Substitutions in a nanobody against an ABM domain-containing protein

The target was an ABM domain-containing protein from Rhodobacterales.

Target sequence: MTQQVAETVTFTLNAGVTPEQFITLSQASEGFVRSNPGFVFRRLSCGSDGSWTDTVIWKDMQTALEVADSFGKQDFAPALMAAIAPDSVSIRHETILWTLAPN

Starting nanobody, numbered sequentially along the chain: QVQLVETGGGLVQPGGSLRLSCTASGFTFKYSSMYWVRQAPGKGLEWLSGIGSDGDGASYARSVKGRFTISRDNAKNTLYLQMNSLQPDDTAVYFCVKLSSPDPSGRMGFYWGQGTQVTVSS

A model of the two together, with the target as the first chain:
Amino acid sequence: MTQQVAETVTFTLNAGVTPEQFITLSQASEGFVRSNPGFVFRRLSCGSDGSWTDTVIWKDMQTALEVADSFGKQDFAPALMAAIAPDSVSIRHETILWTLAPN
Amino acid sequence: QVQLVETGGGLVQPGGSLRLSCTASGFTFKYSSMYWVRQAPGKGLEWLSGIGSDGDGASYARSVKGRFTISRDNAKNTLYLQMNSLQPDDTAVYFCVKLSSPDPSGRMGFYWGQGTQVTVSS
């Protein structure tokens, strides 16, 4: 049985990049993400400490890893990566074992 | 152990060309996405180009699109950057970068080479 996977990317922004600028850069990836048939859900958030988290749920691990591999091909990728502090990026892929949503 | 070794840097006149190479070892090269990144003196990092493991398709920063071409030869475990129409603003250390395979906890990150210096000057 294939279990869904949470891809969690944490990072901080380079000096001078505003949240609004970064949200705009991130939104350039919407078509790439939305068009993948394994896409389930995405959220982007920021803590008061300036740490950002981008979470995407994929249908399985293979989809998550294939997407990570193809990210570098995307026209939006260089500008997006340029906004992120280079040593701050952490990416995790975790099997989702339980989910609760409203009725 | 992952090793990325950049070569091909040097001094070139404006308008000239250079081809950078990155020889990889310690991992299965053909399954890894690869990137070129540069850092000019006193400046932050600029992500220039990326290429997926299959070699199909590539992305380019606006500053280099049309002038630089990323490519790979999976039989030789080598990543390339062809740089044409070089200008003084292209002076930088150029790094080869790979996205890591997941560790046992599922964590991934980036591995960096030592870099190679490119200087564009009369």
């Amino acid at each position: 049985m294939t279990q869904q996977v949470a891809e969690t990317v944490t990072f901080t922004l380079n000096a001078g990049v505003t949240p609004e600028q970064f949200i705009t850069l991130s939104q350039a990836s919407e078509g790439f993400v939305r068009s993948n048939p394994g896409f389930v859900f995405r959220r982007l958030s920021c803590g008061s400490d300036g740490s950002w988290t981008d979470t995407v749920i994929w249908k399985d691990m293979q989809t998550a890893l294939e997407v990570a591999d193809s990210f570098g091909k995307q026209d939006f990728a260089p500008a997006l990566m340029a906004a992120i502090a280079p040593d701050s990026v952490s990416i995790r892929h975790e099997t989702i074992l339980w989910t609760l949503a409203p009725n | 152990q992952v090793q990325l070794v950049e070569t091909g840097g040097g001094l070139v006149q404006p308008g000239g060309s250079l081809r950078l190479s990155c020889t990889a070892s310690g991992f299965t090269f053909k399954y890894s996405s690869m990137y070129w990144v540069r850092q000019a003196p006193g400046k932050g990092l600029e992500w220039l180009s990326g290429i997926g493991s299959d070699g199909d398709g590539a992305s380019y920063a606006r500053s280099v699109k049309g002038r630089f071409t990323i490519s790979r030869d999976n039989a030789k475990n080598t990543l390339y950057l062809q740089m044409n129409s070089l200008q003084p603003d292209d002076t930088a250390v150029y790094f080869c970068v790979k996205l890591s395979s997941p560790d046992p906890s599922g964590r991934m990150g980036f591995y960096w080479g030592q870099g190679t210096q490119v200087t564009v000057s009369s």

All structures and outcomes here were computed predictions, untested by experiment.

Round 1. The starting binder, which had no reliable placement on the target and thus no assignable contacts, received S53Y and D56N in CDR2 and G106D in CDR3. When these were introduced, the prediction was looser binding. The variant could not be placed either, so no contacts explained the decline. The starting sequence remained the working design.

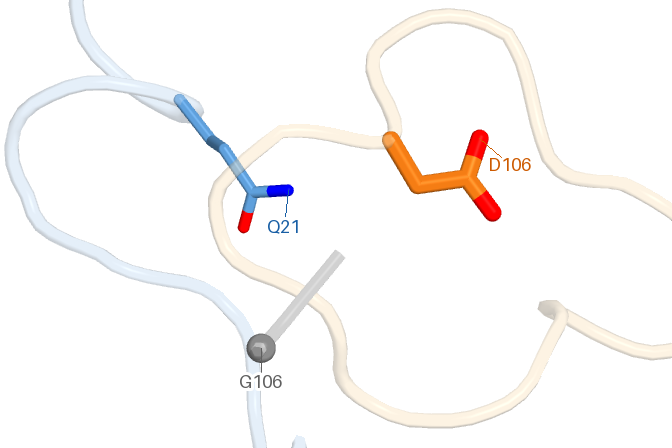
G106D near target Gln21, with the old binder laid onto the new pose; the old residue is gray, the new one orange and the target blue. Throughout, dashed lines are the polar contacts of just the one model drawn; the text follows the consensus of the predictions, so the two can differ.

Round 2. R107F replaced a CDR3 arginine that had no defined partners. With this substitution, predicted binding went up sharply, and the variant became the working design. The binder now took a definite position, with Phe107 grazing target Ser90 and Ile91. Such light contact hardly explained the gain, but target Arg92 lay nearby, and removing a positive charge may have relieved repulsion.

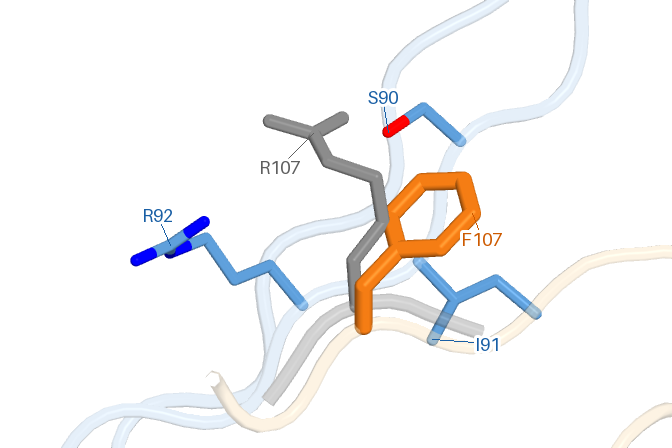
R107F beside target Ser90, Ile91 and Arg92.

Round 3. Y35K changed a CDR1 tyrosine that lay against target Gly72 and hydrogen-bonded to its backbone. The variant was predicted to bind far less tightly than the working design and was dropped. It had no dependable placement. Glycine leaves the backbone of a helix exposed, and a flat ring probably covered that surface better than a flexible, charged lysine could.

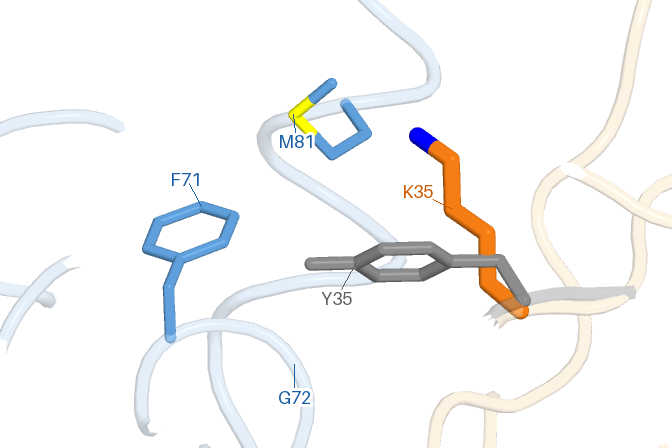
Y35K laid onto the earlier pose, with target Phe71, Gly72 and Met81.

Round 4. S33A, G57D and F107Y were made together. Binder Ser33 had hydrogen-bonded to the backbone and side chain of target Asp69, while Gly57 brushed target Lys73 and Phe107 brushed target Ser90 and Ile91. Under this variant, the modelled interaction was strongly disfavoured, and the set was discarded. No clear binding arrangement survived, and the loss could not be assigned to any one substitution.

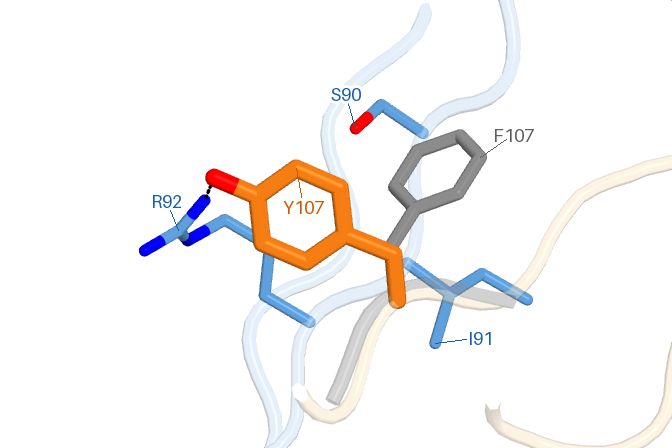
F107Y with target Ser90, Ile91 and Arg92.

Round 5. M108L altered a CDR3 methionine that rested on target Ile91 and His93 and shared a backbone hydrogen bond with Ile91. Introducing leucine gave looser predicted binding, so methionine stayed. Leu108 kept those contacts, although binder Trp112 lost its packing against target Pro86. The shorter, branched side chain may have fitted the target strand less well and shifted the binder.

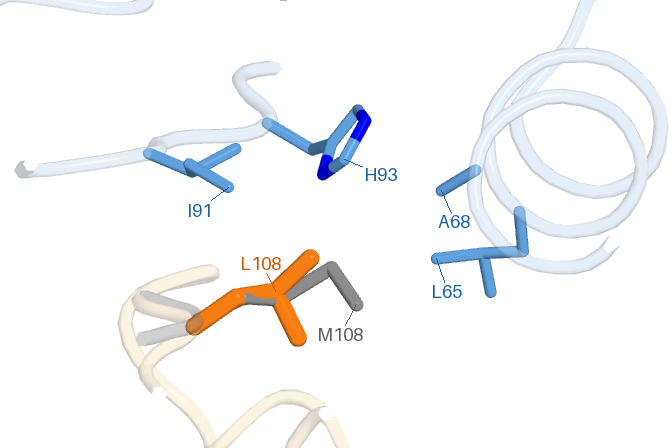
M108L among target Leu65, Ala68, Ile91 and His93.

Round 6. S33G was combined with G57D and F107Y, again replacing the binder residues that met target Asp69, Lys73, and Ser90 and Ile91, respectively. Computed binding went down steeply, and the working design stood. The variant could not be positioned reliably. Glycine and alanine at position 33 had fared alike, which cast suspicion on the shared substitutions without clearing that position.

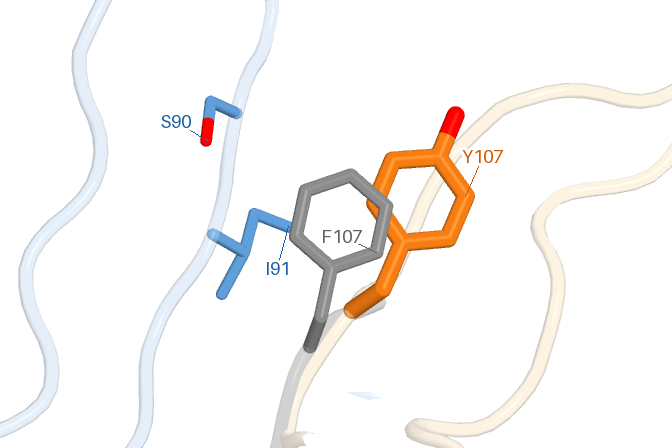
F107Y next to target Ser90 and Ile91.

Round 7. G52S gave a side chain to a CDR2 glycine that lightly touched target Asp69 and Lys73. The variant was predicted to bind far more tightly than the working design and replaced it. Ser52 touched the same pair just as lightly. Binder Ser33 exchanged its earlier hydrogen bonds to target Asp69 for one made through its own backbone, and binder Leu99 lost its packing on target Ala68. These contacts did not readily explain the gain; serine, being less flexible than glycine, may have steadied the loop.

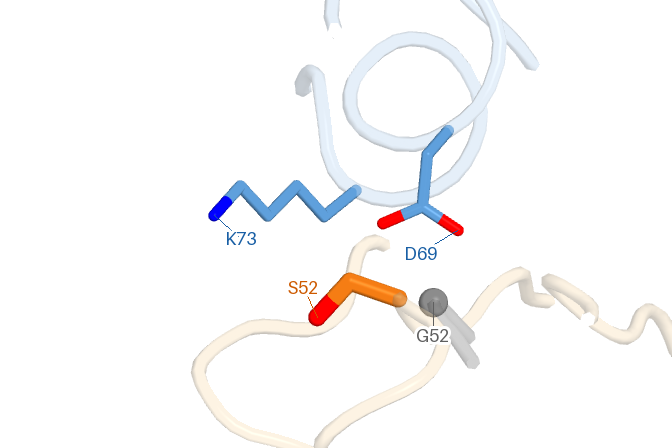
G52S with target Asp69 and Lys73.

Round 8. G57D was made alone, at a CDR2 glycine in marginal contact with target Lys73. The predicted interaction was heavily disfavoured, and glycine was retained. Although aspartate could in principle pair with lysine, no credible complex formed. The loop perhaps needed glycine's small size or backbone freedom. This substitution might also have accounted for the losses in rounds 4 and 6.

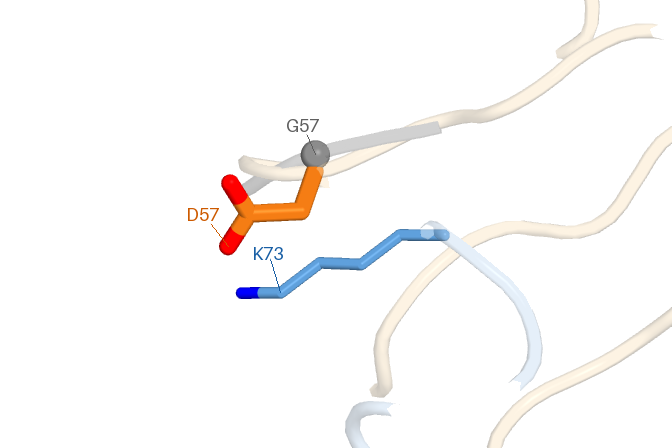
G57D laid onto the earlier pose, near target Lys73.

Round 9. S53Y, G106D and M108G came together. Binder Ser53 had hydrogen-bonded to target Asp69 through both backbone and side chain. Binder Gly106 and Met108 had paired backbone to backbone with target His93 and Ile91, respectively, and the methionine lay against both and against target Leu65. Introducing all three gave much looser predicted binding, and none was kept. The binder lost its defined position, plausibly because its holds on helix and strand were disturbed at once.

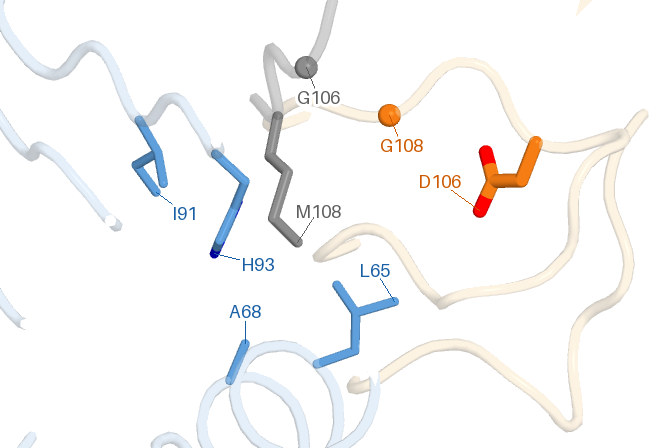
M108G and G106D laid onto the earlier pose, with target Leu65, Ala68, Ile91 and His93.

Round 10. A58D replaced a CDR2 alanine that skimmed target Lys73. Predicted binding went down, and alanine was retained. Asp58 still only skimmed the lysine, forming no salt bridge, while the backbone of binder Asp56 lost its hydrogen bond to that residue. New packing of binder Phe110 on target Val89 and binder Trp112 on target Pro86 apparently did not compensate.

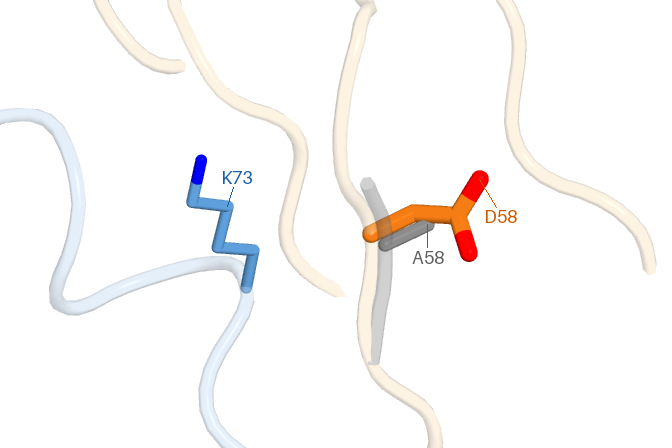
A58D beside target Lys73.

Round 11. S59D changed a CDR2 serine that hydrogen-bonded to the backbone of target Gly72 and nestled against target Lys73, Gln74 and Pro78. The variant was expected to bind far less tightly than the working design and was set aside. Its placement was uncertain. A carboxylate cannot donate a hydrogen bond as a hydroxyl can, and its charge probably suited this close-fitting site poorly.

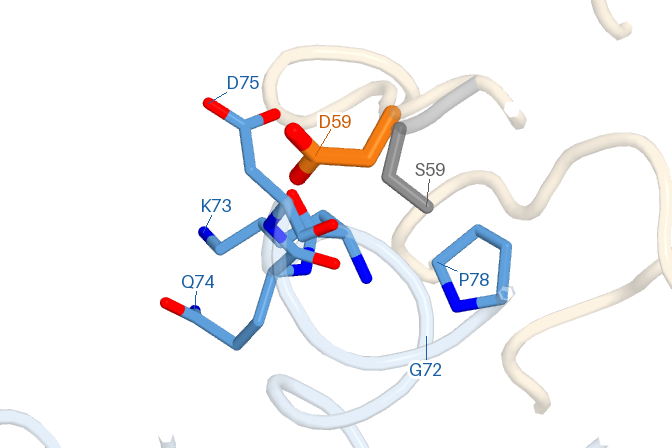
S59D laid onto the earlier pose, with target Gly72, Lys73, Gln74, Asp75 and Pro78.

Round 12. S53Y, D56N and F107R were combined. In the working design, Ser53 hydrogen-bonded to target Asp69, the Asp56 backbone bonded to target Lys73, and Phe107 now lay against target Arg92. Under this variant, the computed interaction was strongly disfavoured, and the set was rejected. No trustworthy contacts remained. Restoring arginine reversed round 2 and was a likely contributor, though its effect was not isolated here.

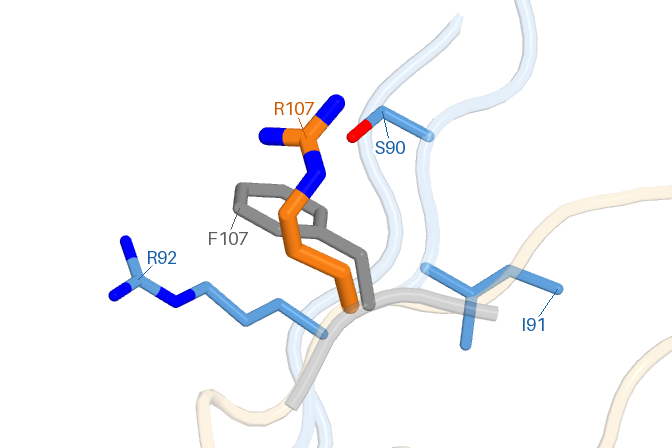
F107R laid onto the earlier pose, with target Ser90, Ile91 and Arg92.

Round 13. Y35W enlarged the binder ring that covered target Gly72 and hydrogen-bonded to its backbone. When tryptophan was introduced, the prediction was much looser binding, so tyrosine stayed. The variant found no settled position. With lysine also disfavoured, the site appeared to require tyrosine's particular size and shape, and possibly its hydroxyl, beyond aromatic character alone.

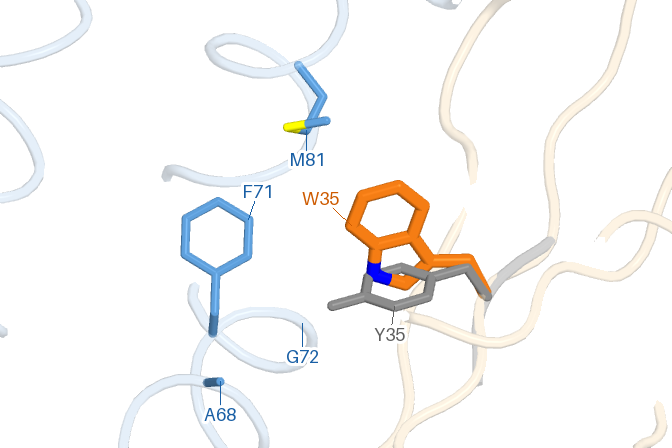
Y35W laid onto the earlier pose, with target Ala68, Phe71, Gly72 and Met81.

Round 14. S59E replaced the binder serine that bonded to target Gly72 and sat against target Lys73, Gln74 and Pro78. Modelled binding fell sharply, and serine was kept. The complex was again poorly defined. Glutamate's longer reach did not rescue what aspartate had lost, suggesting that this site resisted negative charge, added bulk or both.

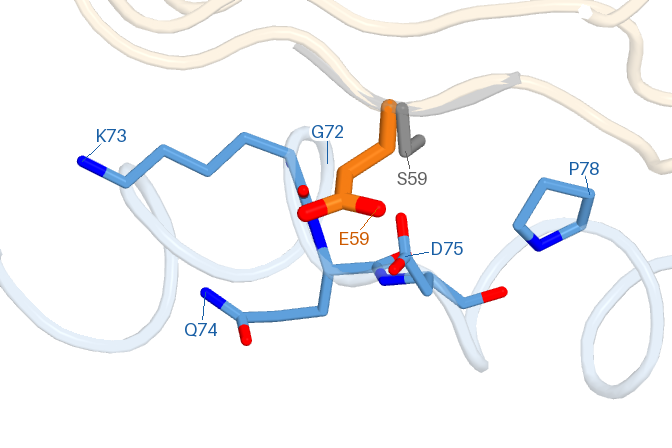
S59E laid onto the earlier pose, with target Gly72, Lys73, Gln74, Asp75 and Pro78.

Round 15. D56E, G57D and S59D altered three CDR2 residues that met target Lys73 through a backbone hydrogen bond, a glancing contact and packing, respectively. The variant was predicted to bind far less tightly than the working design and was not carried forward. It could not be placed with confidence. G57D and S59D had each been damaging alone, so the result said little about D56E.

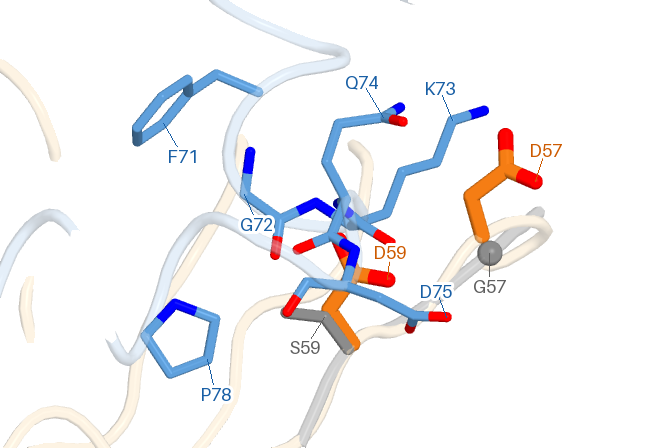
S59D and G57D laid onto the earlier pose, with target Phe71 through Asp75 and Pro78.

Round 16. G57D, G106N and F107R were made together. Binder Gly57 had grazed target Lys73, Gly106 had paired with the backbone of target His93, and Phe107 had rested on target Arg92. The predicted interaction was greatly disfavoured, leaving the working design unchanged. No reliable arrangement emerged. Earlier rounds had already counted against Asp57 and Arg107 in the binder, so the effect of G106N remained unknown.

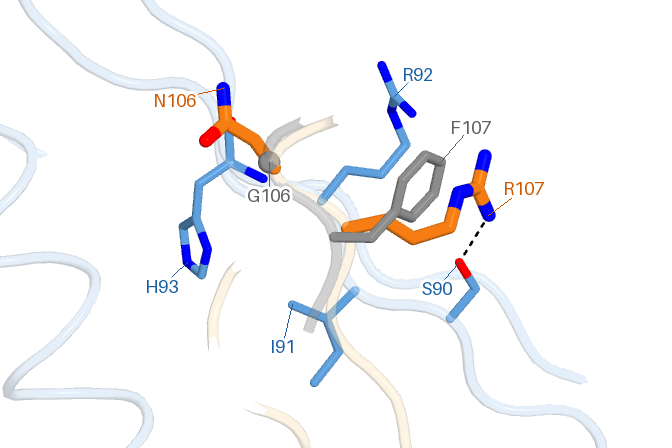
G106N and F107R along target Ser90, Ile91, Arg92 and His93.

Round 17. S33A, S105L and F107Y were combined. Binder Ser33 had touched target Asp69 and bonded to it through its own backbone, while the Ser105 backbone and Phe107 ring engaged target Arg92. Introducing these gave tighter predicted binding, and the variant became the working design. All three new residues kept the same contacts, so the gain had no evident cause and belonged to the set. The backbone bonds at positions 33 and 105 presumably left those side chains free to vary, while tyrosine preserved a ring against the arginine.

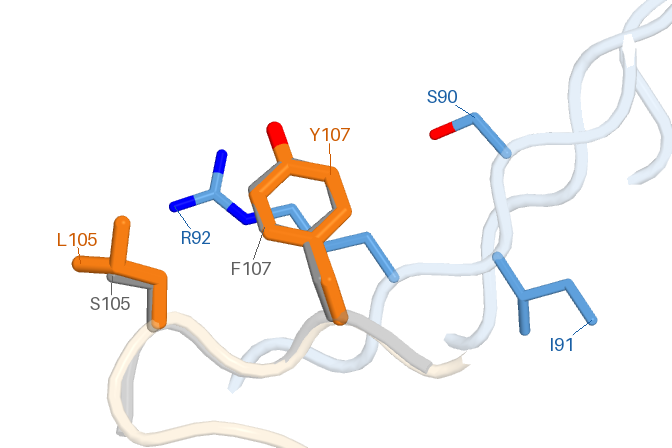
F107Y and S105L with target Ser90, Ile91 and Arg92.

Round 18. S32R, L105K and G106N came together. Binder Ser32 had just reached target Asp69, and the backbones of Leu105 and Gly106 had hydrogen-bonded to target Arg92 and His93, respectively. Predicted binding went down steeply, and the set was discarded. The binder no longer had a clear position. Lysine may have repelled target Arg92, or asparagine may have disturbed the backbone pairing, but neither effect could be separated from that of S32R.

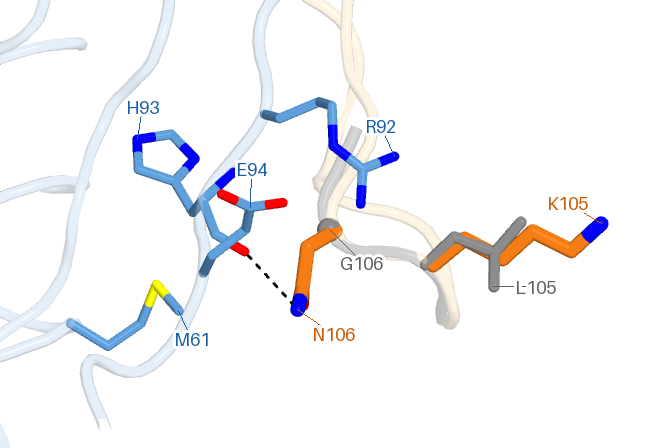
G106N and L105K near target Met61, Arg92, His93 and Glu94.

The best design overall came from round 17. It carried S33A, G52S, S105L and R107Y relative to the start, had a confidently modelled interface and was predicted to bind far better than the starting nanobody.

Final sequence: QVQLVETGGGLVQPGGSLRLSCTASGFTFKYSAMYWVRQAPGKGLEWLSGISSDGDGASYARSVKGRFTISRDNAKNTLYLQMNSLQPDDTAVYFCVKLSSPDPLGYMGFYWGQGTQVTVSS

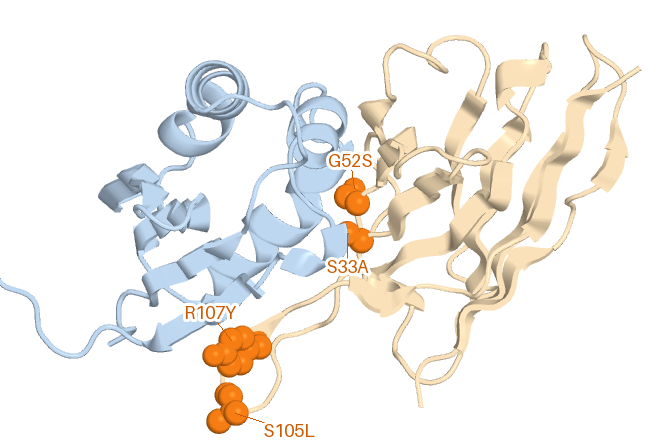
The whole final complex, with the target pale blue, the binder pale orange and the side chains that differ from the start as orange spheres.

The predictions favoured a binder that held both the target helix around Asp69 to Lys73 and the target strand from Ile91 to His93. Against the strand, they preferred phenylalanine or tyrosine at binder position 107, beside target Arg92, and methionine over leucine at 108. The backbones of binder Leu105, Gly106 and Met108 supplied the hydrogen bonds. Against the helix, they preferred binder Tyr35 over target Gly72, together with small side chains: serine at 52 and 59, glycine at 57, alanine at 58, and alanine or serine at 33.

Binder Ser53 and Asp56 hydrogen-bonded to target Asp69 and Lys73, respectively, but like Gly106 they were never changed alone. Further packing came from untested binder residues: Leu45 on target Pro86, Trp47 and Phe110 on target Met81, Leu99 on target Ala68, and Pro102 on target Leu65. In the binder, the predictions argued against arginine at 107, lysine or tryptophan at 35, and new acidic side chains at 57 to 59, despite the positive charge of nearby target Lys73.